# A nanobody against dTTP/UTP pyrophosphatase

A helix-borne glutamate, with isoleucines close by, marks this site on the dTTP/UTP pyrophosphatase of Lentisphaerota. The binder is a 123-residue nanobody. Nothing here has been assayed: all structures and effects on binding are model predictions.

Target sequence: MIILASTSPRRIEIFNRLGLSFKVVPHLFDESSIAGIAPYYLPVVLAREKAKSIAGQNRGCTVIGFDTIVIHNNKILGKPKDIYEAKAFLTQLSGEYHDVVSGTSIISYENKIDCSFFDISKVKFKTLSSETISEYMKKVNTLDKAGAYAIQEYGEMIIERTEGSIDNIIGIPTEKLIKHLKAYKITS

Starting nanobody: QVKLEESGGGSVQAGGSLRLSCAASGHSSNFAIVGWFRQVPGKEREGVARIRTYDGRTWYADSVRDRFTISQDNAKNTVYLQMNSLKLEDTAIYYCTLSRRLSAASEEGYDVWGQGTQVTVSS

Co-folded model of the target and the binder:
């Protein structure tokens, strides 16, 4: 049995599209307890801690944790605190590339698996006018999204192009995930 | 390195149907758009249909709307172009293509091209 240690609707949709048989169990990890981790390593650390937070109570299951961040100029752009910060993030990203990094951790005590990996995708924003930013913010709840955006929600308004896995931008590095699950014989 | 292979082309009488397939190898899931273009010899390529891979949104040229349908099978990394009610003017080489852009109308916006498959419509 696979456990998805995430309540993200976007990740649930990807698991369904992959045809995985799974159940959702919210993780129990306090993400605010982590400090001092270099930005590009943080998603793997958080993904593993999330999976670990419920793996001990589910020892017969394969538990999979995830974390996704937006990095621009070596700084993490988290969820904006308010609409002014959301506008500032979108303005900062305008016309530039930034990285989206998703970390994955697979833990199975029964199969003796403790594996973590990540993937990096690049996203280039269109050059955005203040009018476009305002229109985007009317259509999208930017406050619950890292970097103030999601590719699945009016992404064509603000994104010019991507490089690397699109599922990784959504929140799961699916090619790497499926490769690992097959290698461990968790899926056929 | 992504490679595209078109198939399903051939000859058909006007009013008939063909189904083109575009099979991708490599990291085709890294591309936001899969498109079909066609080219009549001596003319520029023109866009026929495209599908946005992550949400399934489609676009069709006016000349083929309601006659052609683009669809995808993510499990097989394959995109299809169902062509119904074919006309003489649909005779062309059809190319499958991929774009990293979230919107791409012209051929300059596309990054990977197949070798093309001939479709010939006769009276």
């Amino acid at each position: 049995m696979i456990i998805l240690a995430s309540t993200s609707p976007r990740r649930i949709e990807i698991f369904n599209r992959l045809g995985l048989s799974f159940k959702v169990v919210p993780h129990l990890f306090d993400e605010s307890s982590i400090a001092g981790i270099a930005p590009y390593y943080l998603p793997v650390v958080l993904a593993r801690e999330k999976a670990k937070s419920i793996a001990g109570q589910n020892r017969g299951c394969t538990v999979i944790g995830f974390d996704t961040i937006v990095i621009h100029n070596n700084k993490i752009l988290g969820k904006p605190k308010d609409i002014y910060e959301a506008k500032a993030f979108l303005t900062q990203l305008s016309g530039e590339y930034h990285d989206v990094v998703s970390g994955t951790s697979i833990i199975s005590y029964e199969n003796k698996i403790d594996c973590s990996f990540f993937d990096i995708s690049k996203v280039k924003f269109k050059t955005l006018s203040s009018e476009t930013i305002s229109e985007y913010m009317k259509k999208v709840n930017t406050l619950d999204k890292a970097g103030a955006y999601a590719i699945q929600e009016y992404g064509e308004m603000i994104i010019e192009r991507t490089e690397g896995s699109i599922d990784n931008i959504i929140g799961i590095p699916t090619e790497k995930l499926i490769k690992h699950l097959k290698a461990y014989k968790i899926t056929s | 390195q992504v490679k595209l292979e078109e198939s399903g082309g051939g000859s058909v009488q006007a009013g008939g149907s063909l189904r083109l397939s575009c099979a991708a190898s490599g990291h085709s899931s890294n591309f936001a758009i899969v498109g079909w273009f066609r080219q009549v010899p001596g003319k520029e390529r023109e866009g026929v249909a495209r599908i946005r891979t992550y949400d399934g949104r489609t676009w069709y040229a006016d000349s083929v709307r309601d006659r052609f349908t683009i669809s995808q099978d993510n499990a097989k990394n394959t995109v299809y172009l169902q062509m119904n009610s074919l006309k003489l003017e649909d005779t062309a080489i059809y190319y499958c293509t991929l774009s990293r852009r979230l919107s791409a109308a012209s051929e300059e916006g596309y990054d990977v091209w197949g070798q093309g498959t001939q479709v010939t419509v006769s009276s």

Numbering is sequential along each chain, with no antibody scheme. Residues from 27 to 103 below are the binder's, and all others are the target's.

At the start, CDR1 meets target G164, S165 and E175. In CDR2, R52 and R57 form salt bridges with the glutamate, E156, while Y54 lies against I151, Q152 and I166. CDR3 pairs its backbone with T162 and sets L102 against I151 and I159. Each trial mutates the baseline, the best design so far.

## Trial 1: S29M/Y54L/R101K

S29 hydrogen-bonds to target E175, Y54 covers I151, Q152 and I166, and R101 grazes E160 and R161. Against the target, S29M/Y54L/R101K makes for a far worse predicted binder. It cannot be placed reliably, so no single mutation can be blamed.

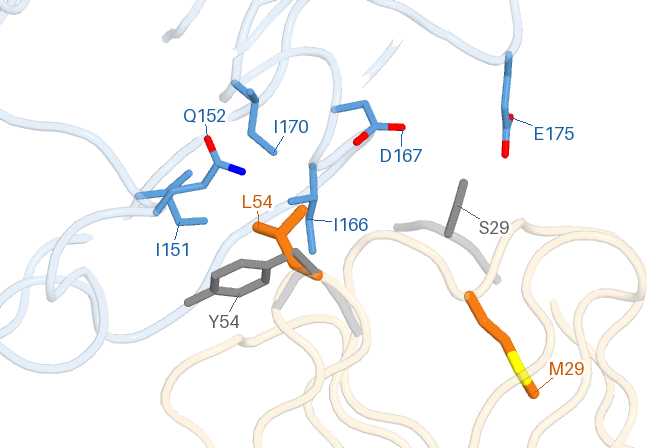
Y54L and S29M overlaid on the baseline pose near I151, I166 and E175, with old side chains gray, new ones orange and target residues blue. These views use one predicted model apiece and draw its polar contacts as dashes; the discussion ignores those that don't recur across predictions.

## Trial 2: S29R/N30H/F31Y

In CDR1, S29 bonds to target E175, N30 meets G164 and the S165 backbone, and F31 brushes I166. Computed for S29R/N30H/F31Y: tighter binding, and a new baseline.

R29 forms a salt bridge with D167 and a backbone hydrogen bond with I166, despite the like charge of R17 nearby. H30 keeps the asparagine's contacts and adds a bond to E175, while Y31 stays peripheral. The added polar pairings probably help, though their shares are unknown.

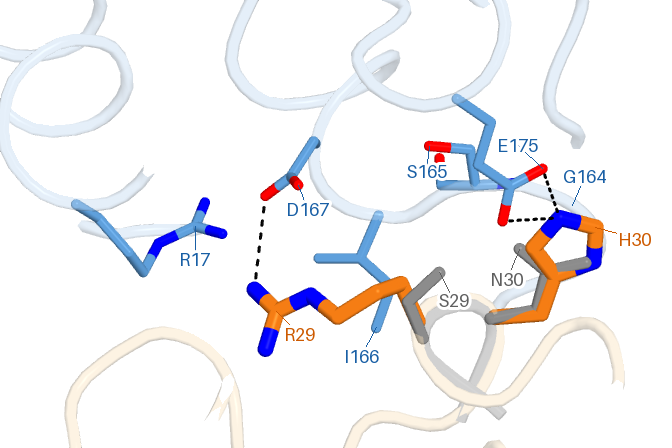
N30H and S29R with target R17, S165, D167 and E175.

## Trial 3: R29L/Y31K/R101V

R29 pairs with target D167, Y31 skims I166, and R101 sits near R161. Engineered into the baseline, R29L/Y31K/R101V sharply loosens predicted binding. No dependable pose emerges. Leucine cannot form the D167 salt bridge, which is one possible cause.

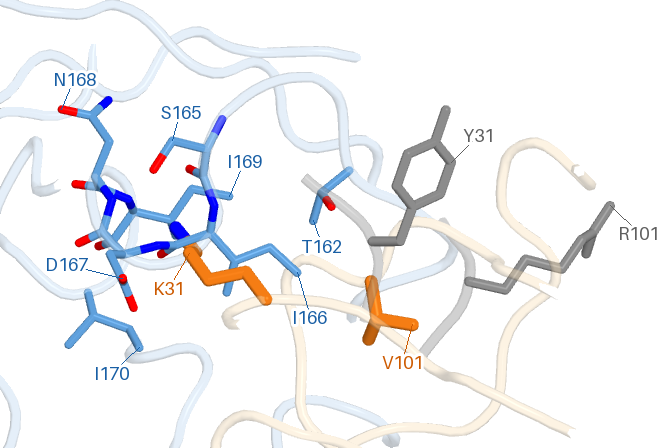
R101V and Y31K overlaid on the baseline pose near target T162, I166 and D167.

## Trial 4: R52N

R52 in CDR2 forms a salt bridge with target E156. R52N makes for a better predicted binder and becomes the baseline.

N52 has no lasting target contact, H30 loses its bond to the S165 backbone, and Y54 leaves Q152. These losses do not explain the gain, but they suggest that an ion pair can be dispensable.

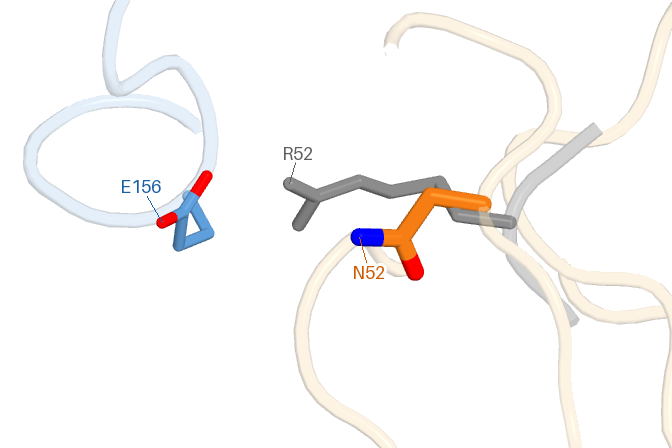
R52N beside target E156.

## Trial 5: H27K/A32P/S103N

H27 hydrogen-bonds to target E175, A32 grazes I166, and S103 lightly contacts K126 and E156. Computed for H27K/A32P/S103N: weaker binding.

K27 forms a salt bridge with E175, P32 rests against I166, and N103 hydrogen-bonds to K126. All look favorable, so the contacts leave the decline unexplained.

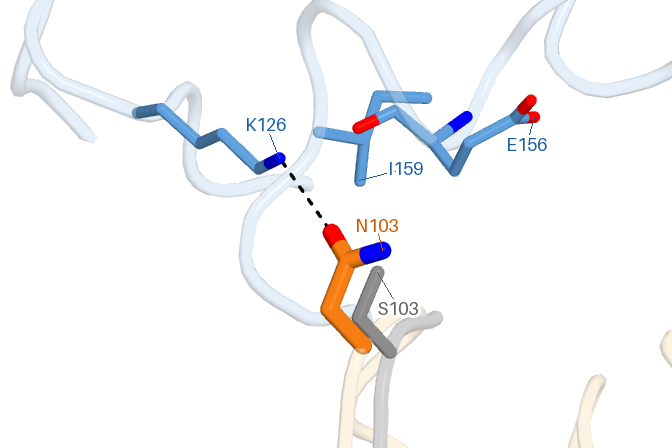
S103N with target K126, E156 and I159.

## Trial 6: S103N

S103 in CDR3 is only just within reach of target K126 and E156. On its own, S103N roughly preserves predicted binding, and the baseline stands.

The longer amide again bonds to K126, perhaps gaining little because water serves a lysine equally well. The decline in trial 5 therefore probably involves H27K or A32P.

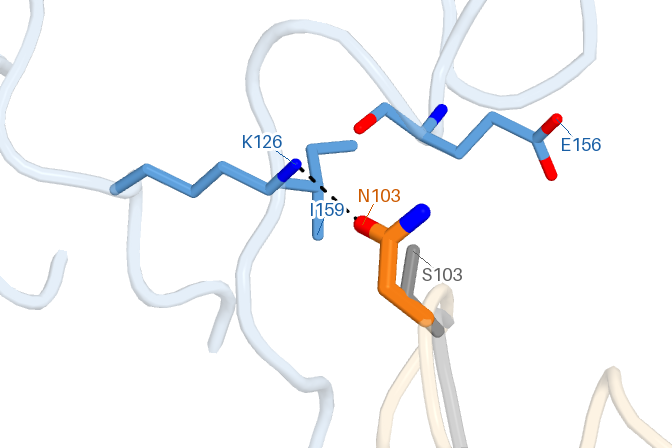
S103N near target K126, E156 and I159.

## Trial 7: Y54D/R57Y/L102F

Y54 contacts target I151 and bonds to E156, R57 pairs with E156, and L102 nestles among I151, G155, E156, I159 and R161. Y54D/R57Y/L102F makes for a far worse predicted binder, with no trustworthy pose. Aspartate could repel E156 just as R57's charge disappears, and phenylalanine may crowd the leucine's niche.

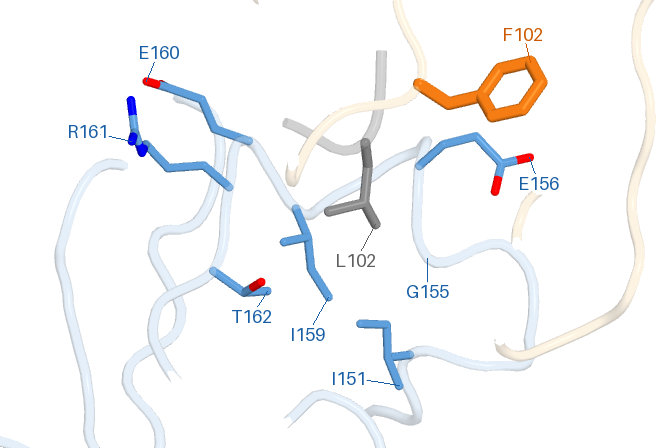
L102F overlaid on the baseline pose near target I151, G155, E156 and I159.

## Trial 8: R29N/Y54R/S103K

R29 holds target D167, Y54 meets I151 and E156, and S103 brushes K126. Computed for R29N/Y54R/S103K: much weaker binding. The placement is uncertain, but plausible costs include a lost salt bridge, a charge beside I151 and a lysine facing K126.

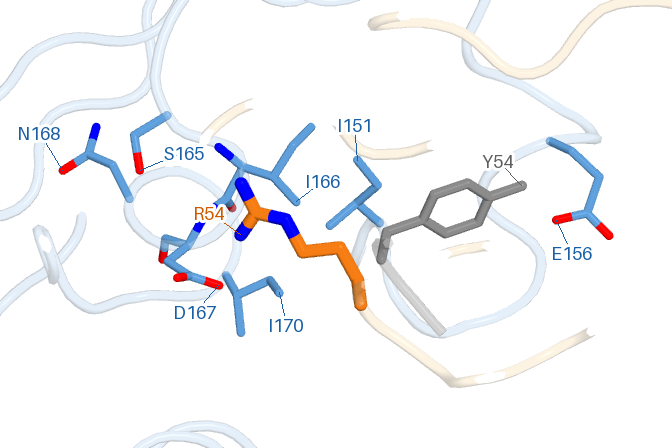
Y54R overlaid on the baseline pose near target I151, E156 and I166.

## Trial 9: H27K

H27 in CDR1 hydrogen-bonds to target E175. Engineered into the baseline, H27K greatly loosens predicted binding and leaves no reliable pose.

Lysine offers a complementary charge, yet fares poorly here and in trial 5. The compact imidazole may suit the loop better than a flexible chain. Why the triple mutant suffers less is unclear.

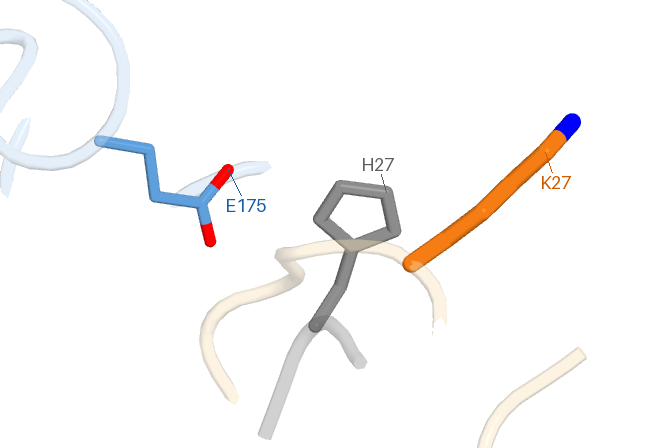
H27K overlaid on the baseline pose beside target E175.

## Trial 10: Y54L/D55S/S103N

Y54 meets target I151 and E156, D55 sits near the like charge of E156, and S103 skims K126. Y54L/D55S/S103N makes for a better predicted binder and is carried forward.

L54 lies against I151, Q152 and I166, neutral S55 grazes Q152 and E156, and N103 bonds to K126. N52 now hydrogen-bonds to E156, and R101 leans on R161. Since S103N alone changes little, better nonpolar fit or relief of repulsion in CDR2 probably contributes. Y54L also appears in trial 1, so its company evidently matters.

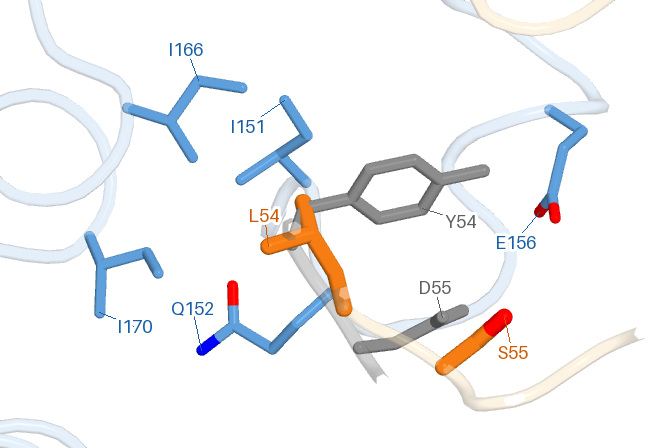
Y54L and D55S with target I151, Q152, E156 and I166.

## Trial 11: R29G/H30N/L54Y

R29 pairs with target D167, H30 bonds to E175, and L54 covers I151, Q152 and I166. Computed for R29G/H30N/L54Y: weaker binding.

G29 keeps the backbone bond to I166 but loses D167, and N30 trades E175 for the S165 backbone. Y54 keeps the leucine's contacts and adds hydrogen bonds to Q152 and E156. These apparently fail to offset the CDR1 losses.

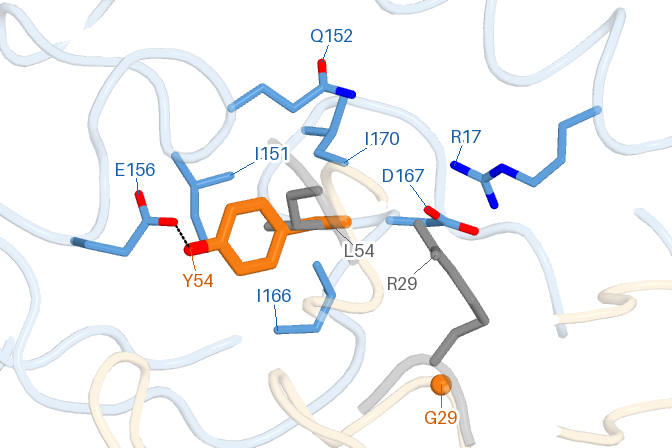
L54Y and R29G with target R17, Q152, E156 and D167.

## Trial 12: H30A/S55T/N103T

H30 rests against target G164 and S165 and bonds to E175, S55 brushes Q152 and E156, and N103 bonds to K126. Together, H30A/S55T/N103T markedly loosens predicted binding.

A30 makes only glancing contacts, T55 resembles the serine, and T103 drops the K126 bond. That bond is worth little in trial 6, so losing the histidine is the likeliest cause.

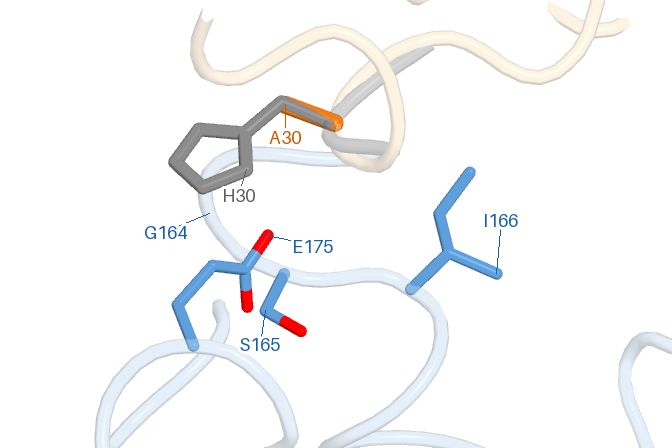
H30A with target G164, S165, I166 and E175.

## Trial 13: S55R/R57K/L102I

S55 and R57 graze target E156, while L102 fits against I151, G155, E156 and I159. S55R/R57K/L102I makes for a far worse predicted binder.

R55 gains a salt bridge with E156, K57 has no steady contact, and I102 loses G155. The N52–E156 bond and R101–E160 salt bridge also vanish. The bulky arginine or the β-branched isoleucine may disturb the surrounding fit.

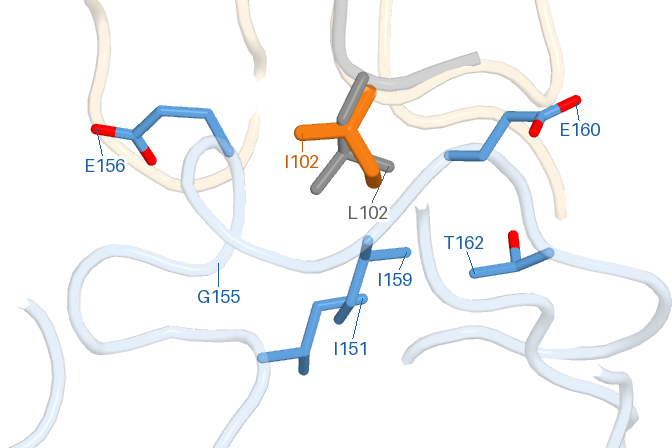
L102I with target I151, G155, E156 and I159.

## Trial 14: R100L/R101Y/N103D

R100 bonds to the target T162 backbone, R101 pairs with E160, and both lie near R161. N103 bonds to K126. Computed for R100L/R101Y/N103D: much weaker binding.

L100 keeps the backbone bond, Y101 hydrogen-bonds to R161, and D103 only brushes K126. Repulsion from R161 is gone, but so are the E160 salt bridge and the N52–E156 bond. Making CDR3 more negative may suit this largely acidic site poorly.

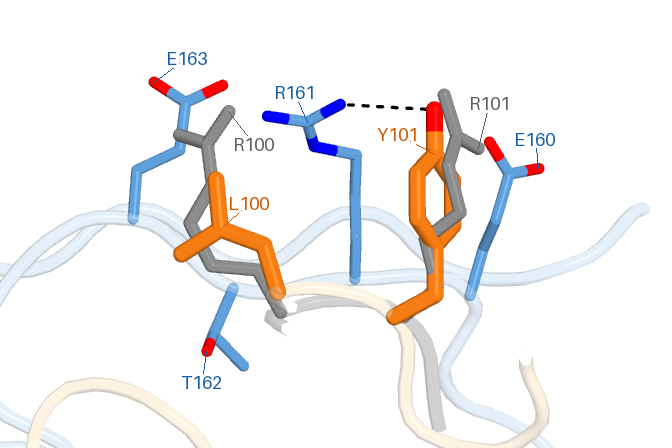
R100L and R101Y with target E160, R161, T162 and E163.

## Trial 15: R29F/H30R/L54I

R29 and H30 hold target D167 and E175, and L54 spans I151, Q152 and I166. Engineered into the baseline, R29F/H30R/L54I severely loosens predicted binding. No credible pose results. Phenylalanine cannot pair with D167, though the other mutations may also matter.

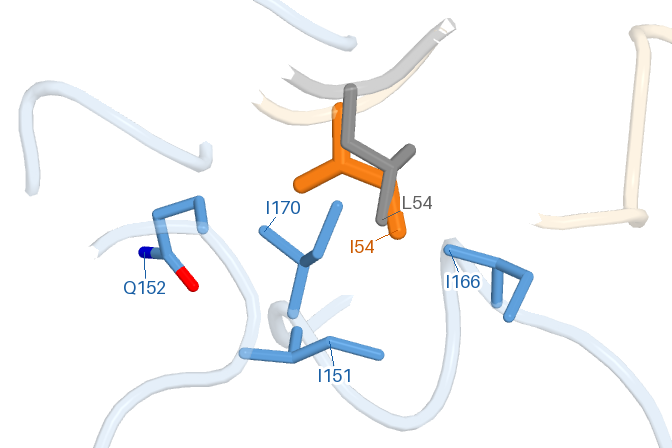
L54I overlaid on the baseline pose near target I151, Q152, I166 and I170.

## Trial 16: R29H/L54D/N103D

R29 pairs with target D167, L54 covers I151, Q152 and I166, and N103 bonds to K126. R29H/L54D/N103D makes for a far worse predicted binder.

H29 retains only the backbone bond to I166, D54 just skims I166 and I170, and D103 touches K126 without a salt bridge. Losing both the ion pair and the nonpolar cover probably explains the drop.

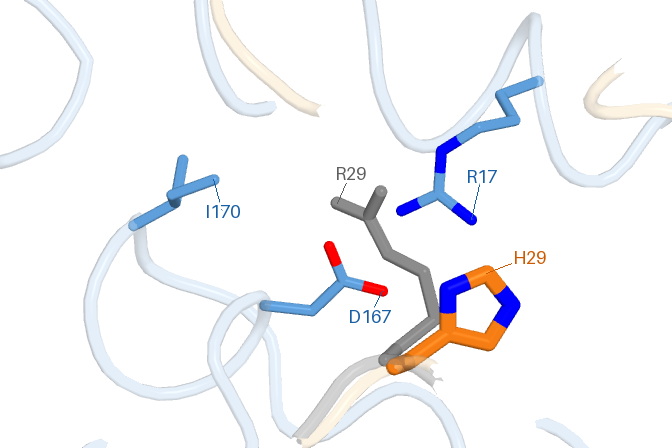
R29H with target R17, D167 and I170.

## Trial 17: N52L

N52 hydrogen-bonds to target E156. Computed for N52L: essentially unaltered binding, so the baseline stays.

L52 rests against E156, while L54 leaves Q152 and R101 no longer leans on R161. A similarly sized nonpolar residue serves about as well, suggesting that the hydrogen bond is optional.

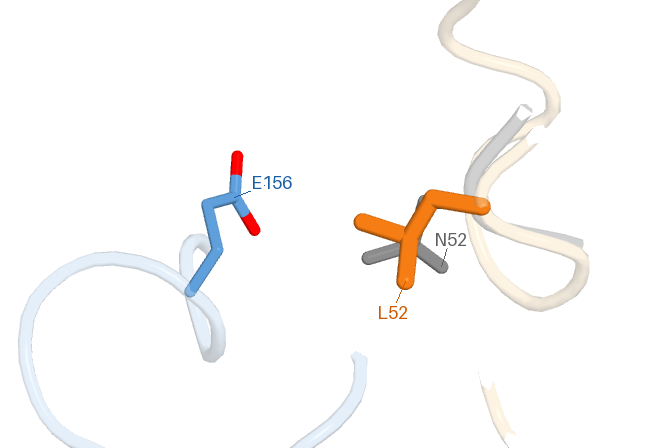
N52L beside target E156.

## The resulting design

The best design is that of trial 10, carrying S29R/N30H/F31Y/R52N/Y54L/D55S/S103N. It is predicted to bind far better than the start, with a confidently modelled interface.

Final sequence: QVKLEESGGGSVQAGGSLRLSCAASGHSRHYAIVGWFRQVPGKEREGVARINTLSGRTWYADSVRDRFTISQDNAKNTVYLQMNSLKLEDTAIYYCTLSRRLNAASEEGYDVWGQGTQVTVSS

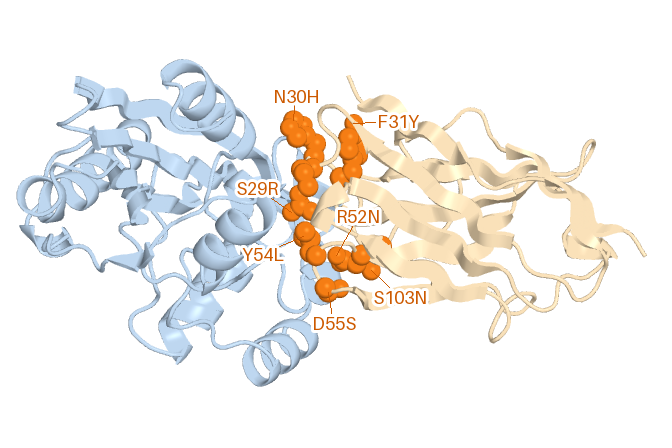
The final complex, with the target pale blue, the binder pale orange and side chains that differ from the start as orange spheres.

## What the target wants

In CDR1, the predictions favor histidines at 27 and 30 facing target E175, and arginine at 29 reaching D167. In CDR2, they favor leucine at 54 against I151 and I166, with modest neutral residues at 52 and 55 beside E156. In CDR3, they favor keeping L102 against I151, G155 and I159, along with R100 and R101 on the E160–T162 strand. Position 103 accepts serine or asparagine. Only positions 27, 52 and 103 are tested singly, so the other preferences are inferred from combinations.

The predictions argue against lysine at 27, charge at 54, replacing R29 and stripping CDR3 of its arginines. They also discourage adding salt bridges for their own sake: variants that gain one at 27 or 55 fare worse, while giving one up at 52 improves modelled binding.